# Designing a nanobody against a Tsi6 family immunity protein

The target is a Tsi6 family immunity protein from an unclassified Microbulbifer.

Target sequence: MNYSDVEDCADRALEAVVGLESKHGKSPVLESIKNQMIFVRDNARVGKNPVDELPDGKSFTFGILSSREFASPEELLVKEKLNRVARLLF

Starting nanobody, numbered sequentially along the chain: QVQLQESGGGLVQPGGSLRLSCAASGLSFFAVSMSWYRQAPGKERELVATTGEYSGITQYADSVKGRFTISRDNAKNTVSLQMNSLKPEDTAVYYCNLFVDDGLVLRDYWGQGTQVTVSS

Folding the sequences together gives this model.
Amino acid sequence: MNYSDVEDCADRALEAVVGLESKHGKSPVLESIKNQMIFVRDNARVGKNPVDELPDGKSFTFGILSSREFASPEELLVKEKLNRVARLLF
Amino acid sequence: QVQLQESGGGLVQPGGSLRLSCAASGLSFFAVSMSWYRQAPGKERELVATTGEYSGITQYADSVKGRFTISRDNAKNTVSLQMNSLKPEDTAVYYCNLFVDDGLVLRDYWGQGTQVTVSS
């Protein structure tokens, strides 16, 4: 795992989700994805594998949340940034 | 514990209308999507309509487009299905479904079902 790439990719995805939030308002879906990107970024920043740092029984859900909720052209661009994070993690 | 309470089913003539409602109680997390499914005798359960939390995206089975309308009230954790121009082929048990993200654990909750019968 390239932790620098994971950190950078998660930070860019986080910025993009913040952009959706400022345009469309707060929502639990956006808040969850933001918190997941912060978790990925911050663990990668200190050289920890974000997947290994999840509590037992939990999994990242940002891929499924964005797949179900994102449909507009702008939203699909953000979904692609999230997909890039997923590709680096898995 | 999460409980789903469905209401509004019954017997109706062709061309009639019914409104199904489903209220969730005990939910301490958010519902990503709220949906209605149906199952007719001898058939597989099929998605009828679904709506999301963030986008408000609604999707309908082709067989119900233009006749059915899904809506949700996030403050009350309630999902409804307005069914107009009902046909005998709409006869089924209708199930409420909530798809939730419970602290990075995905869960489905199902109601017990409510019978809709469209018959002359």

All structures and binding outcomes here were predicted by computation, not measured.

## The surface around target E69

Trial 1, V32T/Y54F, brought a large predicted loss. Binder V32 in CDR1 had rested on target L65 and E69, while binder Y54 in CDR2 had lain among target H24, V29, L30, E69 and F70 and hydrogen-bonded to E75. The variant could not be placed reliably, so its contacts offered no explanation.

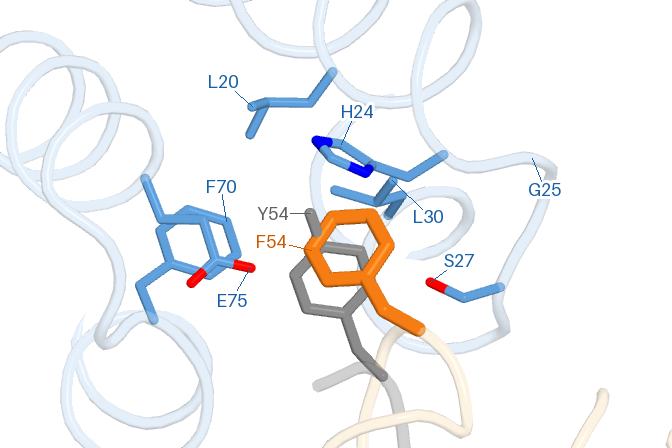
Y54F near target H24, L30, F70 and E75, with the old side chain gray, the new one orange and target residues blue. Throughout, dashed lines are the polar contacts of just the one model drawn; a bond that most other predictions lack is treated as absent in the text.

In trial 2, S28T/Y54F/G103D raised predicted affinity and became the working design. Binder F54 gave up the hydrogen bond to target E75 but kept the ring's packing. In CDR3, G103 had reached target K58 through its backbone, whereas D103 formed a salt bridge with it, a plausible source of the gain. Binder position 28 made no lasting contact either way.

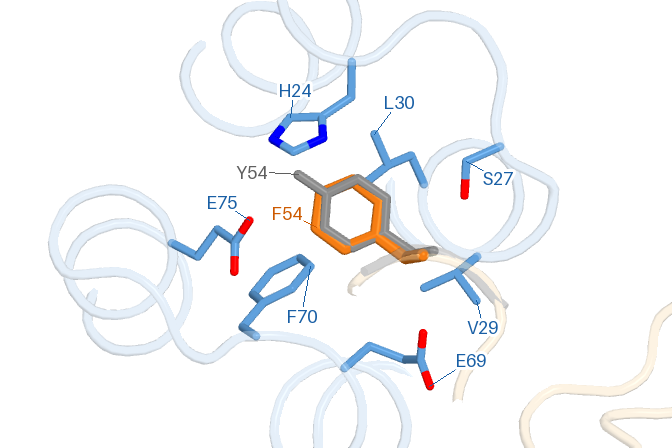
Y54F among target H24, V29, L30, E69, F70 and E75.

Trial 3, V32T/E53R, scored below the working design. Binder T32 still touched target L65 but no longer E69. Binder R53 removed a like-charge pairing with target E69 but lost the hydrogen bond to S27. With V32T common to both losses, a polar group beside the hydrophobic L65 was a reasonable suspect.

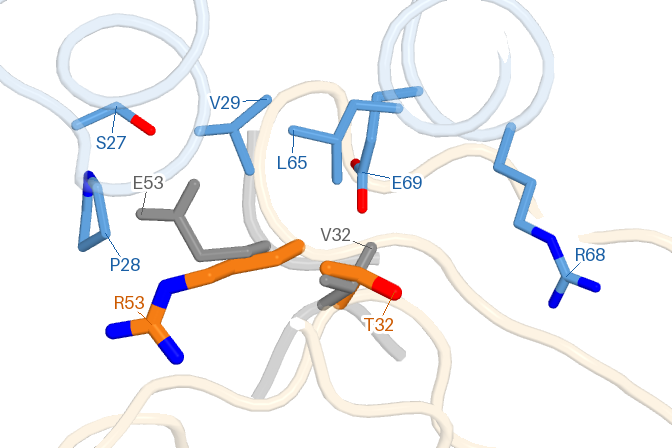
E53R and V32T near target S27, P28, V29, L65 and E69.

## Target P28, R68 and K58

Predicted affinity fell with F30V/D103Y in trial 4. Binder F30 had covered target P28, V29 and S32, but the smaller valine reached only P28. Binder Y103 traded the salt bridge with target K58 for a backbone hydrogen bond. New contacts from binder V32 and D101 apparently did not compensate.

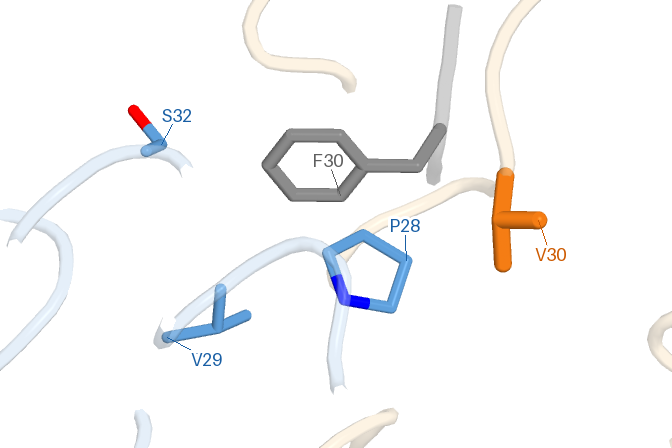
F30V beside target P28, V29 and S32.

Trial 5, F29G/G52N, was predicted to stabilize the complex and was carried forward. Binder G52 had only grazed target E69; asparagine lay against it and hydrogen-bonded to the backbone of target R68, suggesting that a small polar side chain filled unused space. Binder position 29 had no stable contact before or after, although its neighbor F30 now also reached target L65.

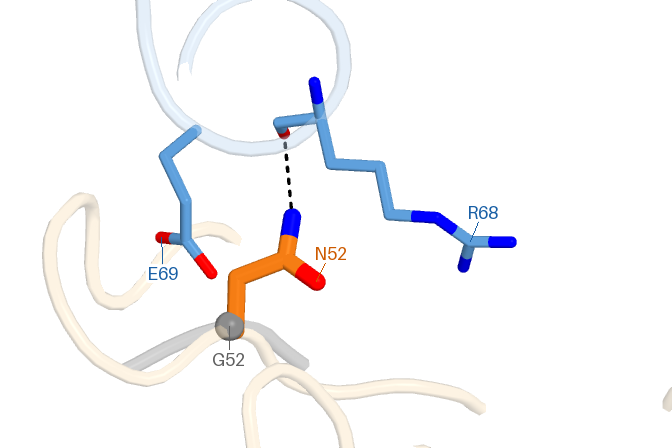
G52N beside target R68 and E69.

In trial 6, F30I/E53L/D103E underperformed badly in silico. Binder I30 kept only target P28 from the ring's broad footprint. Binder L53 lost its predecessor's hydrogen bonds and packing, and the adjacent F54 slipped off target H24, L30 and E69. Because E103 preserved the salt bridge with target K58, the other swaps seemed likelier causes.

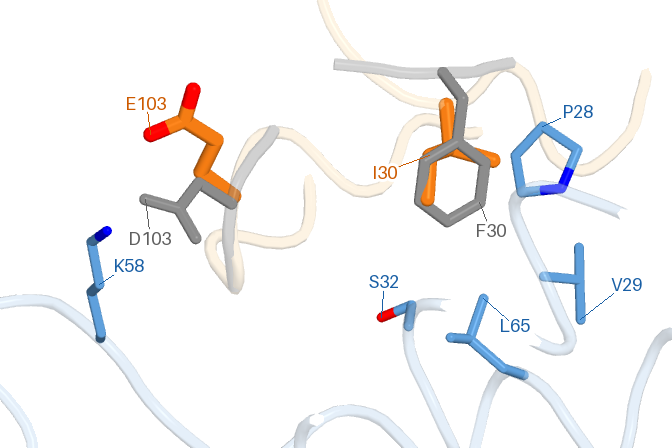
F30I and D103E with target P28, V29, S32, K58 and L65.

S55Y/D103W, in trial 7, gave a large predicted loss. Binder Y55 leaned on target H24 and E75 but lost the backbone hydrogen bond that serine had made to E69. Binder W103 met target K58 with a backbone hydrogen bond instead of a salt bridge. Aromatic bulk appeared to be a poor substitute for these polar links.

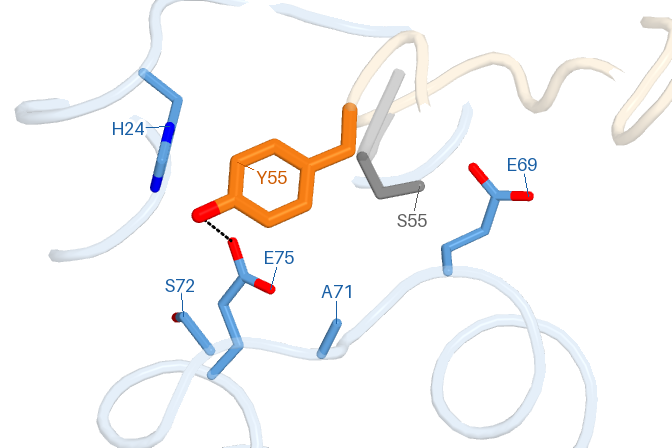
S55Y near target H24, E69 and E75.

## CDR2 and the charges at target R68, E69 and E75

Predicted affinity dropped steeply in trial 8, E53W/F54R/V105L. Binder W53 lost its hold on target S27, P28 and V29 and merely brushed E69. Binder R54 formed a salt bridge with target E75 but left H24, L30 and F70, suggesting that the charge pair could not replace a ring in this largely hydrophobic pocket. Binder L105 sat closer against target K58 than valine had.

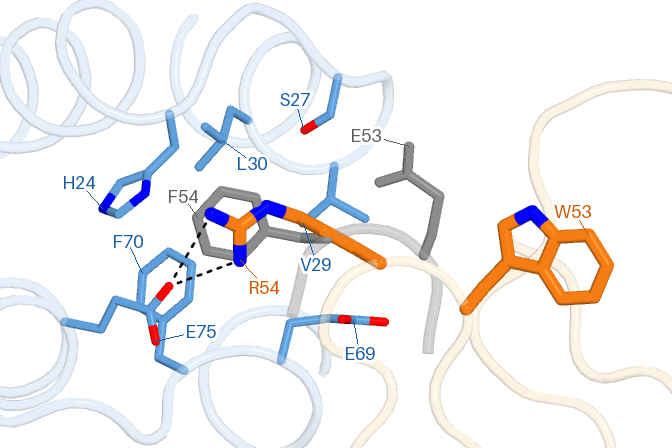
F54R and E53W near target H24, V29, L30, F70 and E75.

Trial 9, S33H/S55T, underperformed in silico. Binder H33 turned a glancing contact with target R68 into a hydrogen bond, but T55 lost the backbone hydrogen bond to target E69. Threonine's branched side chain may have disturbed the loop's fit.

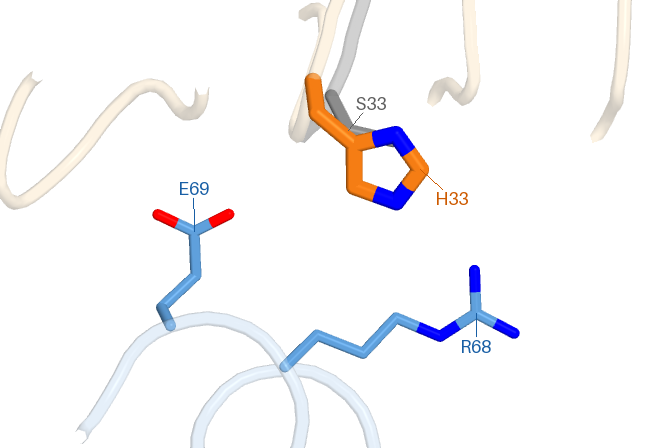
S33H beside target R68 and E69.

Trial 10, S33E/N52R/F54K, was predicted to destabilize the complex. Binder E33 paired with target R68 but also came close to the like-charged E69, while R52 kept the bond to the R68 backbone. Binder K54 bridged to target E75 and left H24, and binder E53 and S55 lost hydrogen bonds to target S27 and E69, respectively. The new salt bridges seemingly did not repay the disruption.

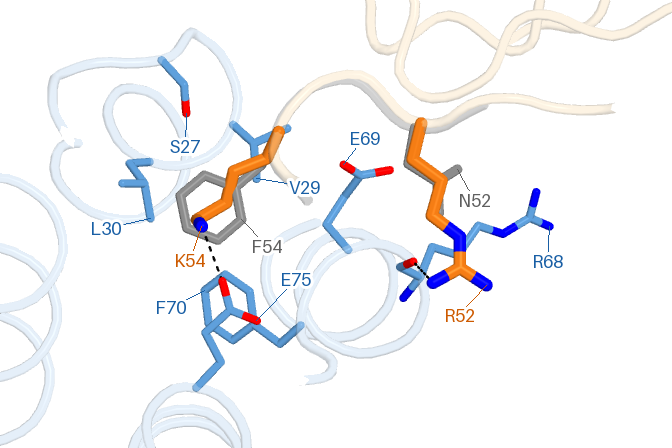
F54K and N52R near target L30, R68, E69, F70 and E75.

In trial 11, V32L/E53R scored above the working design and replaced it. Binder L32 lay against target L65 and no longer touched E69. Binder R53 gave up target S27 and V29 but kept P28 and its backbone bond to E69, without glutamate's charge repulsion. Binder F54 added contact with target S27. Since E53R had accompanied threonine in trial 3, the contrast pointed to a hydrophobic preference at position 32, though the working design had changed in between.

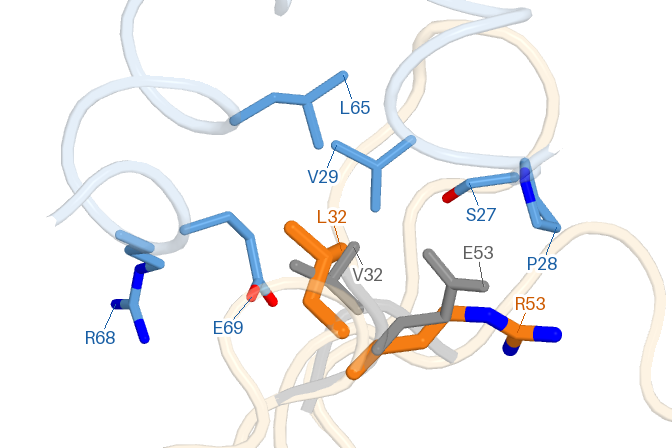
E53R and V32L near target S27, P28, L65 and E69.

N52R/F54L/D103G scored far below the working design in trial 12. Binder R52 retained the bond to the target R68 backbone but lost its packing on E69. Binder L54, though hydrophobic, no longer reached target H24, S27, V29 or E75. Binder G103 could not form the salt bridge with target K58, and binder S55 lost its bond to E69. Any of these could have contributed.

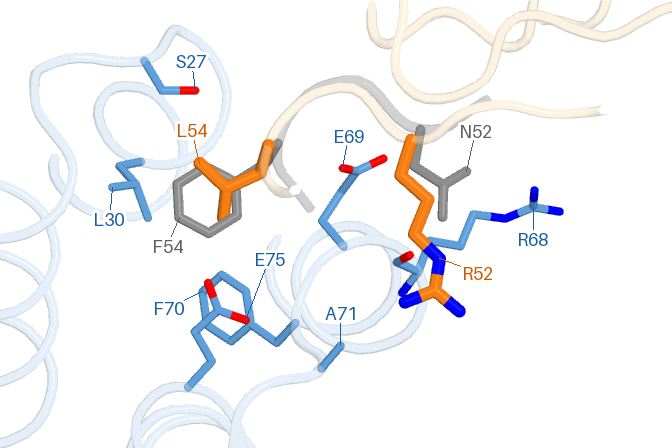
F54L and N52R near target L30, R68, E69 and F70.

## Target T61, I64 and L65, and the CDR2 edge

Trial 13, L32E/S33A/R53F, produced a large predicted loss. Binder L32 had rested on target L65, S33 had skimmed R68, and R53 had engaged P28 and E69. No trustworthy pose emerged, so it was only an inference that glutamate suited neither the greasy target L65 nor the acidic E69.

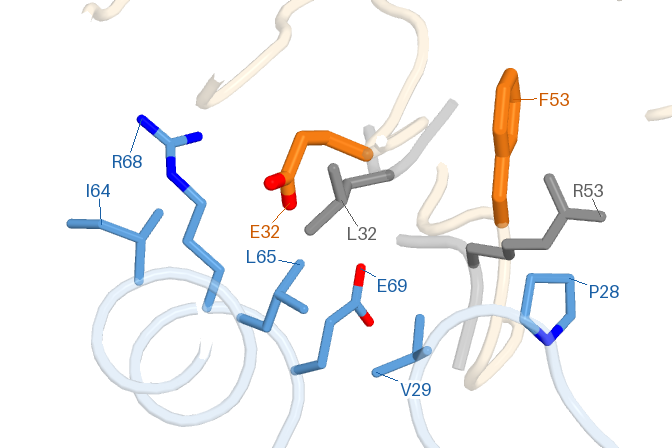
L32E and R53F laid onto the earlier design's pose, near target P28, L65 and E69.

With L32S/F99L in trial 14, predicted affinity fell. Binder S32 exchanged packing on target L65 for a hydrogen bond to E69, and L99 kept target R68 but lost I64. Binder N52 switched its bond from the target R68 backbone to that of E69, while binder S55 and L106 lost contacts. Uncovering the hydrophobic I64 and L65 was a plausible cost.

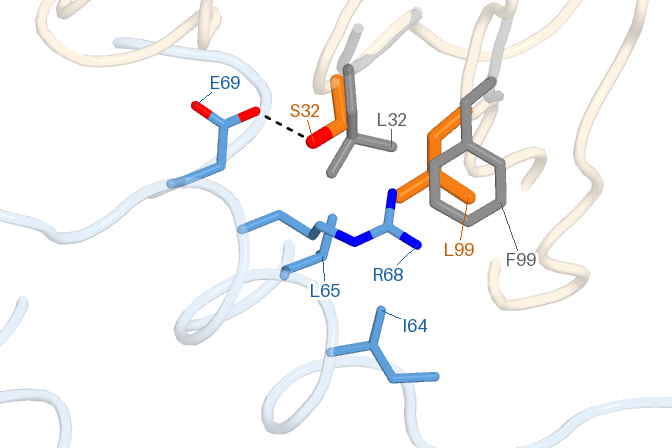
L32S and F99L beside target I64, L65, R68 and E69.

Trial 15, D101F/L106R, was predicted to destabilize the complex severely. Binder D101 had hydrogen-bonded to target T61, and L106 had nestled against T61 and I64. The swaps removed a hydrogen-bond acceptor and put a charge in place of a hydrophobic group, but the modeled pose was too uncertain to show what mattered.

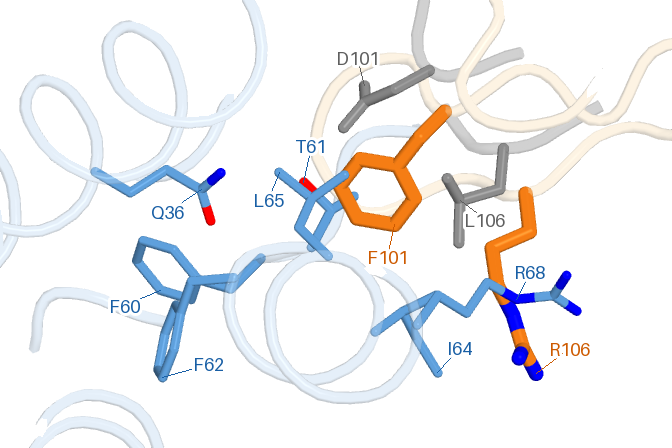
D101F and L106R laid onto the earlier design's pose, near target T61, I64 and L65.

In trial 16, F54Y/S55F/I57E sharply lowered predicted affinity. Binder Y54 shifted toward target P28, leaving H24, L30, F70 and E75. Binder F55 touched target S27 but lost the backbone bond to E69, R53 lost its contacts, and E57 lacked even isoleucine's faint touch on target A71. Tyrosine had fitted the pocket in the starting design, so bulk at binder position 55 was a likelier cause of the displacement.

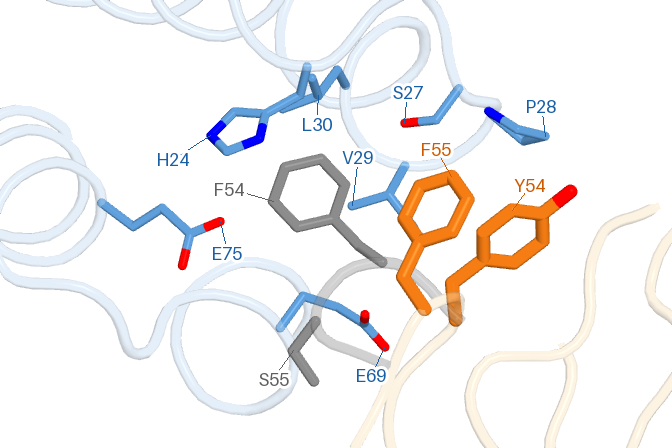
F54Y and S55F near target H24, S27, P28, V29 and E69.

## What the target wants from a binder

The best design came from trial 11 and carried S28T/F29G/V32L/G52N/E53R/Y54F/G103D. It had a confidently modeled interface and far outperformed the starting nanobody in silico.

Final sequence: QVQLQESGGGLVQPGGSLRLSCAASGLTGFALSMSWYRQAPGKERELVATTNRFSGITQYADSVKGRFTISRDNAKNTVSLQMNSLKPEDTAVYYCNLFVDDDLVLRDYWGQGTQVTVSS

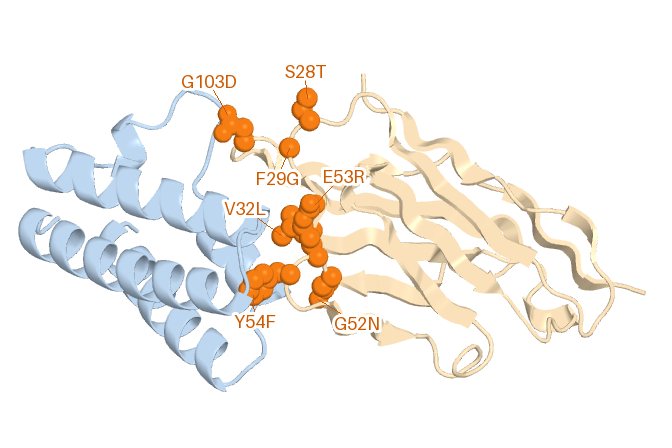
The final complex, with the target pale blue, the binder pale orange and side chains that differ from the start as orange spheres.

The predictions favored aromatic rings at binder position 54, in the pocket lined by target H24, V29, L30 and F70, and at position 30, across target P28, V29 and S32. They favored hydrophobic side chains on target L65 and I64, supplied by binder L32, F99 and L106.

The preferred polar contacts were binder N52 to the target R68 backbone, the backbone of binder residues 53 to 55 to target E69, D101 to target T61, and an acid at 103 to target K58. Binder L104, never varied, also bonded to the target S59 backbone.

The predictions argued against polar residues at binder position 32, smaller side chains at 30, hydrophobic ones at 53, anything bulkier than serine at 55, and trading the ring at 54 for a salt bridge. Because every trial combined swaps, each of these preferences remained an inference.